# Fitting a minibinder to a cupin from Arcobacteraceae

How can a small protein grip a surface where greasy, polar and charged groups lie side by side? On this cupin from Arcobacteraceae, methionines and leucines sit among amides, glutamates and lysines. A binder has to cover the nonpolar atoms while offering partners to the polar groups it takes away from water.

Target sequence: MKNIKYIESLTKKDINSLEVLKYNDILCTIDFKDILVKKPWGSEYLLFENKYCAVWVLNIKYMQNTSMHCHVKKDTSLVCLDGEVLCNTLNETNELDPLDGLYFSKKLFHQTQSVVEEGSYVLEIETPVNKFDLARMNDKYGRQGKEYEQKECYENVKKLTLTFPNNLIKQINKTQVEIKKIKTLEEIKKYERSSIISFLDNHKECGKIFRLIDIKNIEKESTVLIISRRK

Starting binder, 79 residues: MIEFDSDFPITKKQYREINKQARKEFFEEVDKRGIKADTFINIFRKKGKAFIKEKTDKPNEKLFELFEELLKELLEELR

Here is the predicted structure of the unmutated complex.
């Protein structure tokens, strides 16, 4: 796949599967700042959070996959940062190379599988913030209906989470993720046109990913996420 | 535990197409039978072979058998 695909239409398959899964409408109050969460498929950590969205980085090991799951209330943007992944919905499979992205409206089931020996890194932007907003299907790890990982899976690691005013750049191999406040579009026009942009603040498109070339203007000071890749 | 592997190698391209087609056929058949799927079965490629490996104590044997049969049919077309 080359670029960004938007998957926004809820299907009968998604509705039917969600009806048979356990879902608890509980707000997460855990502070994930600088916590590496261990998973059977690898790990994840909170890269950035404000009151509108949460940005997570996933490390998915070779031949491992996230659960097939959906979020009842969250929309999700997903970007391959490094490696190569297959992203499955209940209706299709998309191959993502670095800087390929997907957007899922709430309730759409999705799963990400790493297909390279080195493992893969994936960025997810979730809007609004609630890590517990999760409905998981059963899989090889046996996690159907289980809550999000508990304290025994947490490891404190310094400088995972970016906070203003410092540590606003994360480098993952050839891929850079930057978070900055901008007042004009000119402040980001220097990045390559294929760079991925997302607004992380009070914006009707908050957390949705776009190519830089498709951004026409900004109307106010905005917090933006920029994903770019060195040649 | 439920395990299956192909007994011959497939290319990465063939694996990706098998992964797409098997899922499509699986969900079409599940829908025809009026089954609401609570299990998602993953196909992997390792050392050139396609395989399934599930470590669940409570497998949905009906769904696994259906998926395995669909996968076997697709793989035989490549042999």
């Amino acid at each position: 796949m080359k670029n960004i695909k938007y998957i926004e239409s809820l299907t009968k398959k998604d509705i039917n599967s969600l009806e048979v899964l356990k879902y608890n409408d509980i707000l997460c109050t855990i502070d994930f700042k600088d916590i590496l969460v261990k998973k059977p498929w690898g790990s994840e950590y909170l890269l950035f959070e404000n009151k509108y969205c949460a940005v997570w980085v996933l490390n998915i090991k070779y031949m491992q996959n996230t659960s097939m799951h959906c979020h009842v209330k969250k929309d999700t943007s997903l970007v391959c940062l490094d490696g190569e992944v297959l992203c499955n919905t209940l209706n299709e499979t998309n191959e993502l190379d670095p800087l390929d992205g997907l957007y899922f409206s709430k309730k759409l089931f999705h799963q990400t599988q790493s297909v390279v020996e080195e493992g893969s890194y994936v960025l997810e932007i979730e809007t609004p913030v609630n890590k517990f907003d999760l409905a998981r299907m059963n899989d090889k790890y046996g996690r159907q209906g289980k809550e999000y990982e508990q304290k025994e899976c947490y490891e404190n690691v310094k400088k995972l989470t970016l906070t203003f005013p410092n540590n606003l750049i994360k480098q993952i191999n050839k891929t850079q993720v930057e978070i900055k406040k901008i007042k004009t579009l000119e402040e980001i026009k220097k990045y390559e046109r294929s760079s991925i942009i997302s607004f992380l603040d009070n914006h009707k498109e908050c957390g949705k990913i776009f190519r830089l070339i498709d951004i026409k203007n900004i109307e106010k000071e905005s917090t933006v996420l920029i994903i770019s890749r060195r040649k | 535990m439920i395990e299956f592997d192909s007994d011959f190698p497939i290319t990465k391209k063939q694996y990706r197409e098998i992964n797409k087609q098997a899922r499509k056929e699986f969900f079409e058949e599940v829908d025809k039978r009026g089954i609401k799927a609570d299990t998602f079965i993953n196909i992997f490629r390792k050392k050139g072979k396609a395989f399934i490996k599930e470590k669940t104590d409570k497998p949905n044997e009906k769904l696994f058998e259906l998926f395995e049969e669909l996968l076997k049919e697709l793989l035989e077309e490549l042999r």

All structures and binding outcomes here are computed predictions, not measurements. The starting binder meets the target with its first helix, the following loop, and its second and third strands. Each variant is made from the running best and compared with it.

## F44L and R45K

What happens when F44L and R45K alter neighbors on the second strand?

The variant ranks worse, so the starting design stays. Binder Phe44 lies against target Met63, Gln113 and Lys140, while the backbone of binder Arg45 hydrogen-bonds to target Tyr62. The variant cannot be placed reliably. Leucine may cover this patch less well than a ring, but its effect is not isolated.

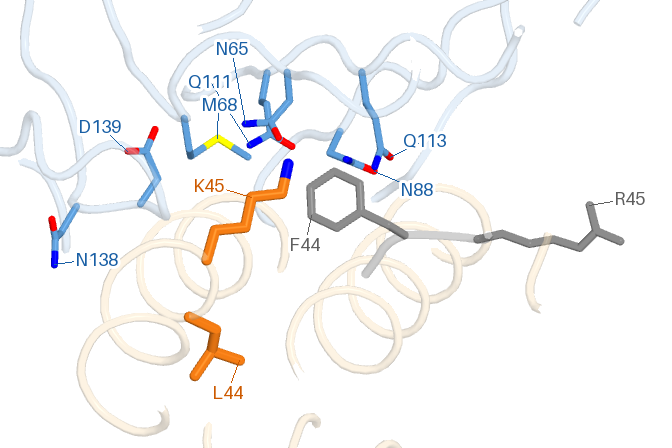
F44L and R45K laid onto the earlier pose near target Asn65, Gln111 and Gln113, with old side chains gray, new ones orange and target residues blue. These views use one predicted model apiece and draw its polar contacts as dashes; only those that persist from model to model count as bonds in the text.

## F40Y and K53E

How does the binder fare with F40Y in the loop and K53E on the third strand?

It is predicted to bind more tightly, and both substitutions carry forward. Binder Tyr40 keeps phenylalanine's contacts with target Met68 and Gln111 and its backbone bond to Asn138, but trades Asn88 for Met137. Binder position 53 only grazes target Lys140 before and after, although a negative charge plausibly suits that neighbor better.

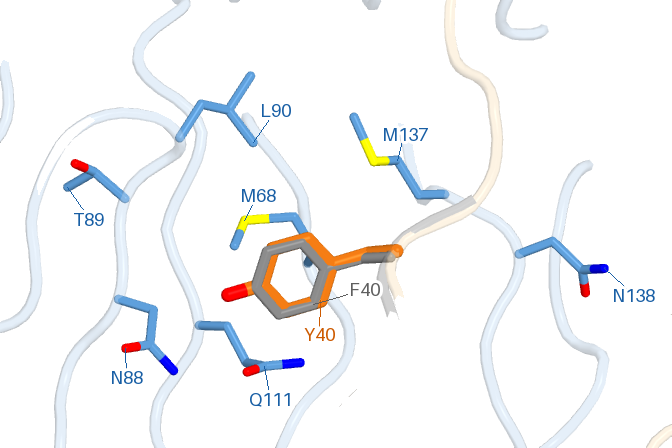
F40Y among target Met68, Asn88, Gln111, Met137 and Asn138.

## D31Q and K58S

What follows from removing charges with D31Q in the first helix and K58S in a later loop?

The modelled interaction gets much weaker, and the pair is dropped. Binder Asp31 merely brushes target Lys12, as binder Lys58 does target Asn138, and the variant has no dependable pose. Such light contacts do not explain so large a loss.

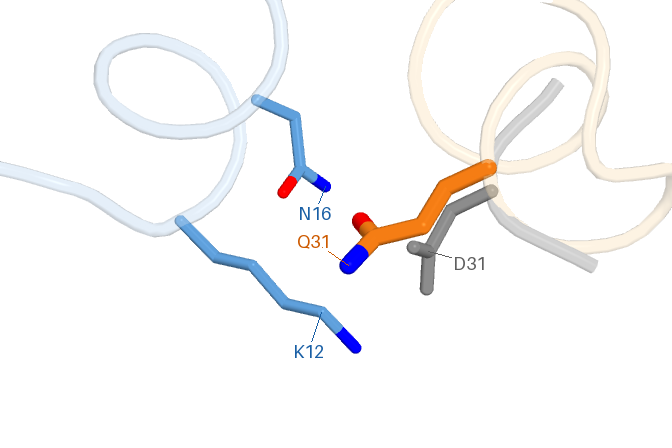
D31Q laid onto the earlier pose beside target Lys12 and Asn16.

## K20Q, F27I, A37T and K46L

Do K20Q and F27I in the helix, A37T in the loop and K46L on the second strand help or hurt?

Together they are expected to hurt greatly, and none is kept. Binder Phe27 rests on target Lys13 and Leu90, and the backbone of binder Ala37 bonds to target Ser17. The two replaced lysines make little contact. Losing the ring is a reasonable suspect, but with four substitutions and an uncertain placement, the cause stays open.

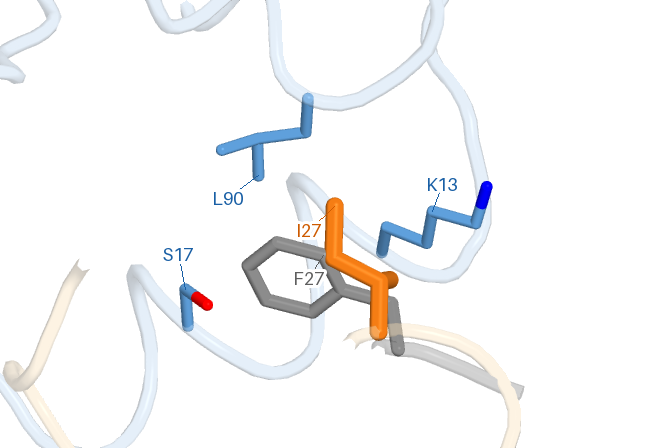
F27I laid onto the earlier pose near target Lys13, Ser17 and Leu90.

## R16H and E54A

Where do R16H in the helix and E54A on the third strand leave the design?

It ranks far worse, and the running best stands. In that design, binder Arg16 has no lasting partner and binder Glu54 only skims target Asp139 and Lys140. The variant settles into no convincing pose. Arg16 does pair with target Glu84 and Glu95 in the starting design, so a mostly neutral histidine may give up useful attraction.

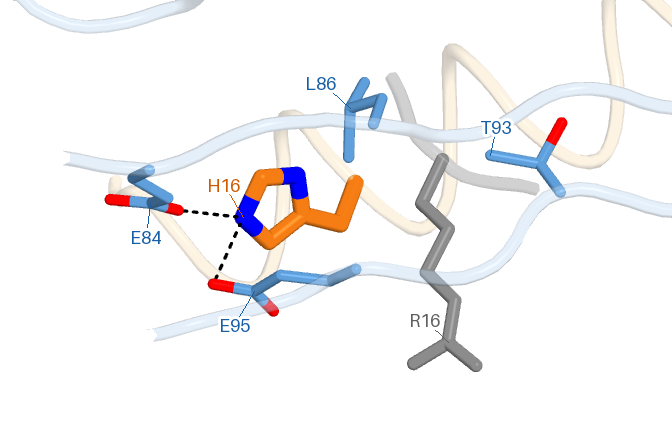
R16H with target Glu84, Leu86, Thr93 and Glu95.

## A37P and F44Y

What is the effect of A37P in the loop together with F44Y on the second strand?

The modelled interaction gets stronger, and both are retained. Binder Tyr44 still lies against target Met63 and Lys140, and adds packing and a hydrogen bond with Asn65, an amide suited to tyrosine's hydroxyl. Binder Pro37 preserves the backbone bond to target Ser17 and may stiffen the loop. Elsewhere, binder Arg23 gains hydrogen bonds to target Asn88 and Thr93, and binder Glu53 forms a salt bridge with target Lys140.

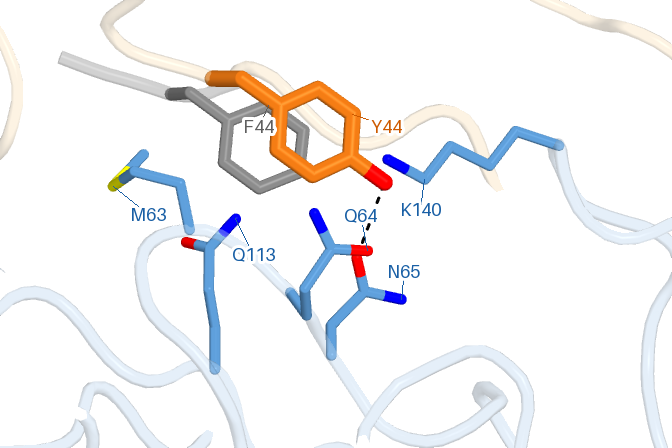
F44Y beside target Met63, Asn65, Gln113 and Lys140.

## R45Y

How does the second strand take R45Y, which exchanges a charge for a ring?

The substitution is computed to be favorable and joins the running best. Binder Arg45 hardly reaches target Tyr62 and Met63, whereas Tyr45 settles against Met63. Aromatic rings pair well with methionine's polarizable sulfur, which probably outweighs the lost bond between the binder's Asp38 backbone and target Gln144.

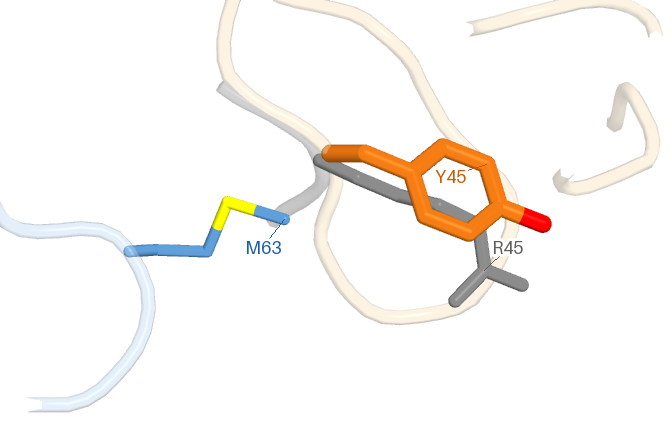
R45Y next to target Met63.

## Y15N and T56E

What comes of Y15N in the helix and T56E in the loop after the third strand?

The variant is predicted to bind far more weakly and is set aside. Binder Tyr15 touches target Met63 and hydrogen-bonds to Gln113, and asparagine is probably too short to do both. Binder Thr56 lies at the edge of the target loop containing Asp139, which could repel a glutamate. No trustworthy pose emerges to test either idea.

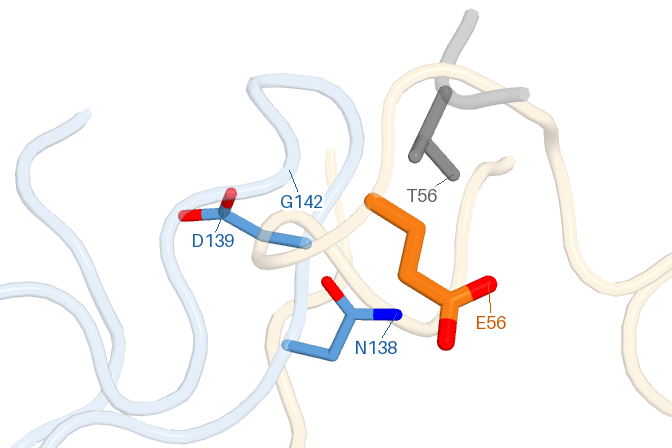
T56E laid onto the earlier pose near target Asn138, Asp139 and Gly142.

## N19G, K20R, K36R and Y40W

How does the interface respond to N19G and K20R in the helix, with K36R and Y40W in the loop?

This set is computed to be strongly unfavorable and is discarded. Binder Lys36 lies along target Asn16 and Val20 and pairs with Glu19, but Arg36 holds no steady contact. Binder positions 19 and 20 also part from target Thr93. Binder Trp40 keeps target Met68, exchanges Gln111 and Met137 for Asn88 and Leu90, and loses the backbone bond to Asn138. The larger ring may displace the loop, and glycine may loosen the helix.

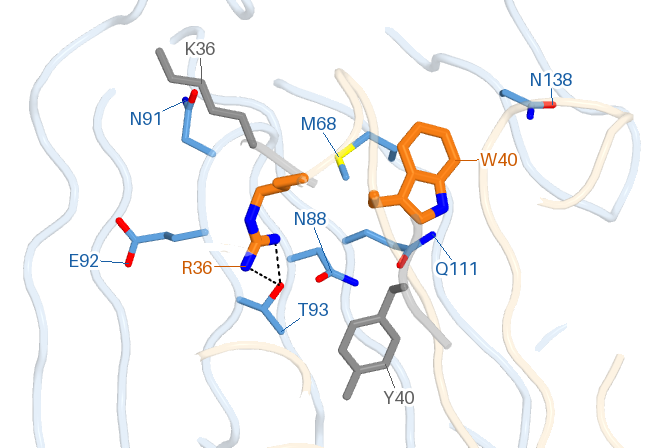
Y40W and K36R, with the old binder laid onto the new pose, near target Met68, Asn88, Gln111 and Asn138.

## F27Q and K46R

What do F27Q in the helix and K46R on the second strand do?

They are expected to hurt badly, so neither stays. Binder Gln27 keeps phenylalanine's contact with target Lys13 but loses Leu90, while binder position 46 meets target Met63 with either side chain. Lost nonpolar cover on that leucine is the likelier cause, consistent with the variant containing F27I.

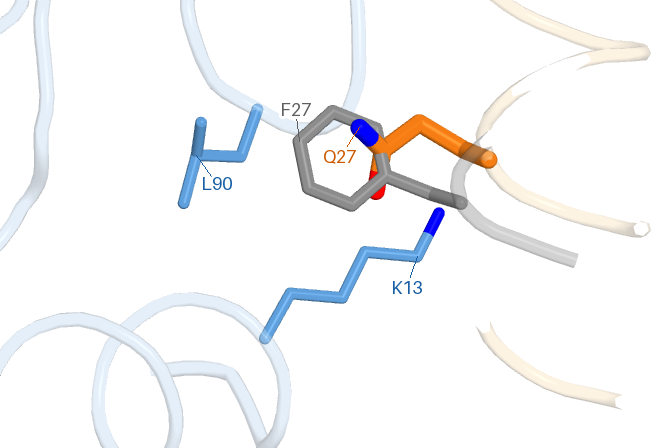
F27Q beside target Lys13 and Leu90.

## R23N and K55H

How do R23N in the helix and K55H just past the third strand compare with the running best?

The variant ranks about the same and is not adopted. Binder Asn23 gives up arginine's hydrogen bonds to target Asn88 and Thr93 and bonds to the Thr89 backbone instead. Binder His55 sits more closely against target Lys140 than lysine does. Gains may offset losses, or the arginine's bonds may be worth little.

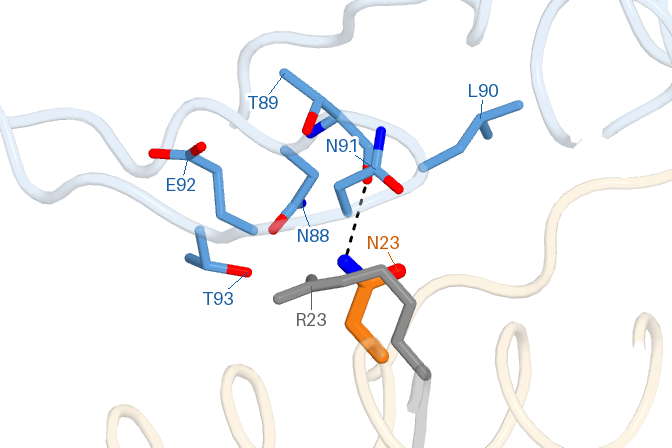
R23N near target Asn88, Thr89, Glu92 and Thr93.

## K12L, R16K, R23V and I35G

What results from K12L, R16K and R23V along the helix, plus I35G in the loop?

Predicted binding tightens, and all four carry forward. Binder Lys16 retains arginine's salt bridges to target Glu84 and Glu95 and adds contact with Leu86. Binder Val23 rests on target Asn88 in place of arginine's hydrogen bonds, while binder Leu12 and Gly35 touch only lightly. Closer packing along the helix may explain the gain, which comes despite binder Tyr44 losing its bond to target Asn65.

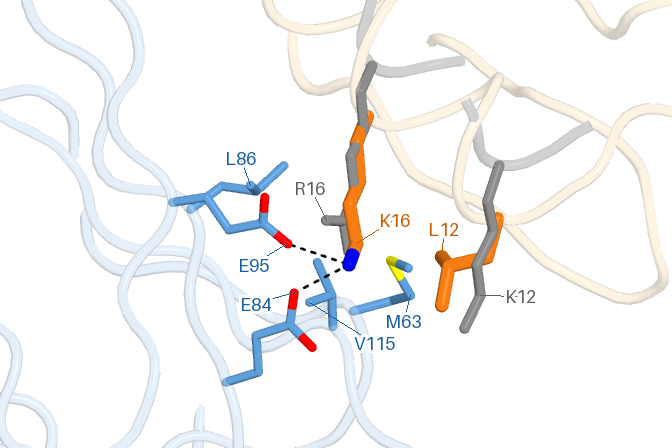
R16K and K12L with target Met63, Glu84, Leu86, Glu95 and Val115.

## N19H and F27Y

Which way do the helix substitutions N19H and F27Y move the prediction?

The pair is expected to help and enters the running best. Binder His19 keeps asparagine's contact with target Leu86 and adds hydrogen bonds to Asn88 and Gln113, as suits a ring able both to donate and to accept. Binder Tyr27 stays on target Leu90 and shifts from Lys13 to Met68. Binder Lys20 also gains a salt bridge to target Glu95. Either substitution could account for the improvement.

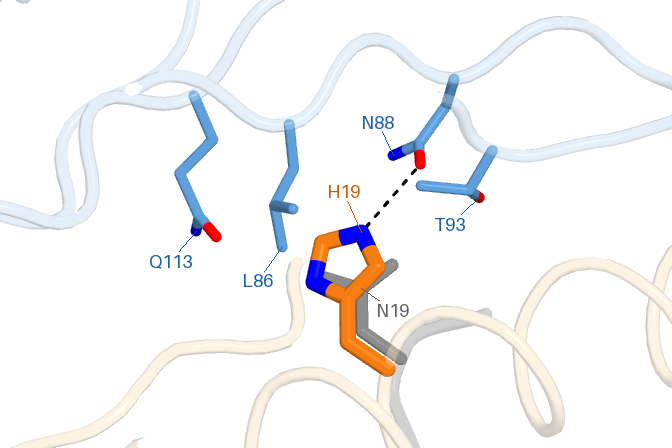
N19H among target Leu86, Asn88, Thr93 and Gln113.

## K46E

What does reversing a charge on the second strand with K46E do?

The modelled interaction is essentially unchanged, and lysine stays. Neither side chain has a persistent target partner, which probably explains the tolerance.

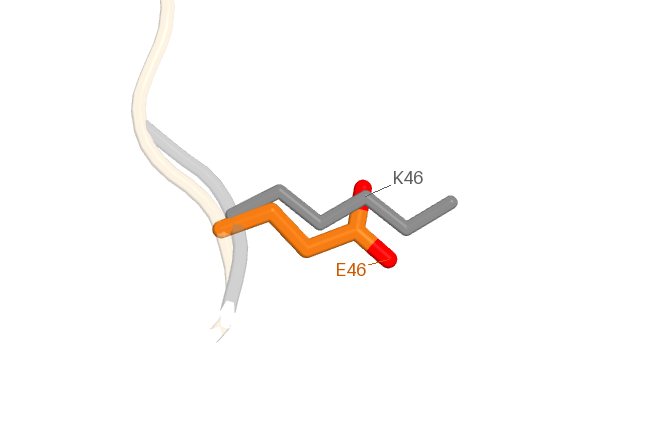
K46E, with no target residue close enough to draw.

## D38M, K55H, T56Q and E77K

How does the design fare with D38M, K55H and T56Q in the loops and E77K in the second helix?

It ranks worse, and the set is left out. Binder Met38 gains packing with target Val20, Leu21, Met137 and Gln144, but loses the backbone bonds to Asn138. Binder His55 gives up lysine's bonds to target Lys140 and Tyr141, and binder Gln56 and Lys77 make no lasting contact. The new packing may not repay the lost hydrogen bonds, though K55H also appears in an earlier, neutral variant.

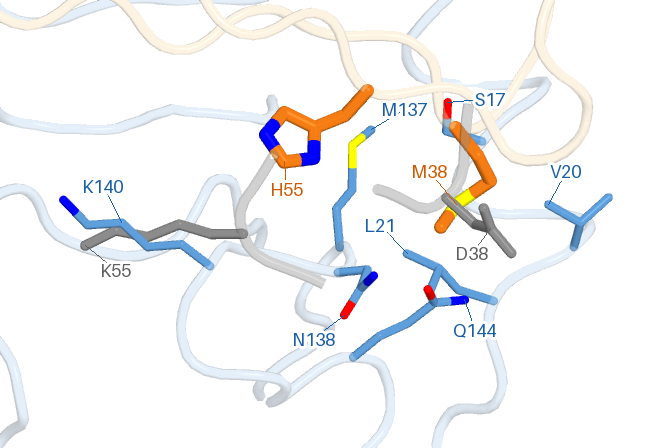
D38M and K55H near target Val20, Leu21, Met137, Asn138 and Lys140.

## What this target wants

The overall best is the variant that adds N19H and F27Y. It ranks far better than the start, has a confidently predicted interface, and also carries K12L, R16K, R23V, I35G, A37P, F40Y, F44Y, R45Y and K53E.

Final sequence: MIEFDSDFPITLKQYKEIHKQAVKEFYEEVDKRGGKPDTYINIYYKKGKAFIEEKTDKPNEKLFELFEELLKELLEELR

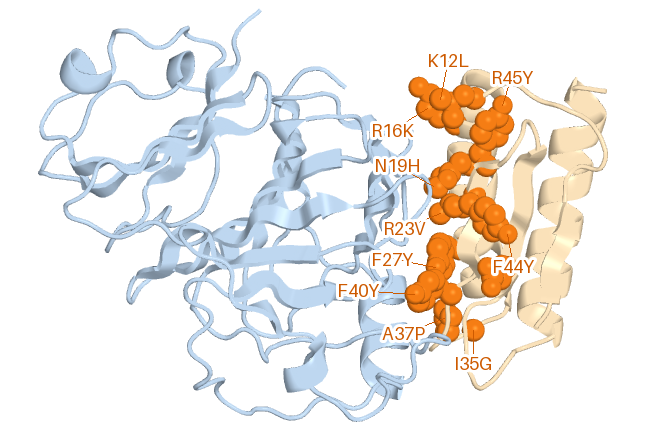
The final complex, with the target pale blue, the binder pale orange and side chains that differ from the start as orange spheres.

Along the binder's helix, the predictions favor lysines at 16 and 20 facing target Glu84 and Glu95. They also favor rings that both pack and hydrogen-bond, with binder Tyr15 and His19 reaching target Gln113, and an aromatic residue at 27 over target Leu90.

Beyond the helix, they favor binder Lys36 against target Glu19, binder Tyr40 against target Met68 and Met137, binder Tyr44 and Tyr45 on target Met63, and binder Glu53 near target Lys140. Backbone bonds from binder positions 38 and 55 to target Asn138 and Lys140 appear worth preserving.

The predictions disfavor variants that remove the binder's rings at 15, 27 or 44, neutralize 16 or 31, or combine tryptophan at 40 with glycine at 19. Only R45Y and K46E are tested alone, so the other preferences are inferred from groups of substitutions and their modelled contacts.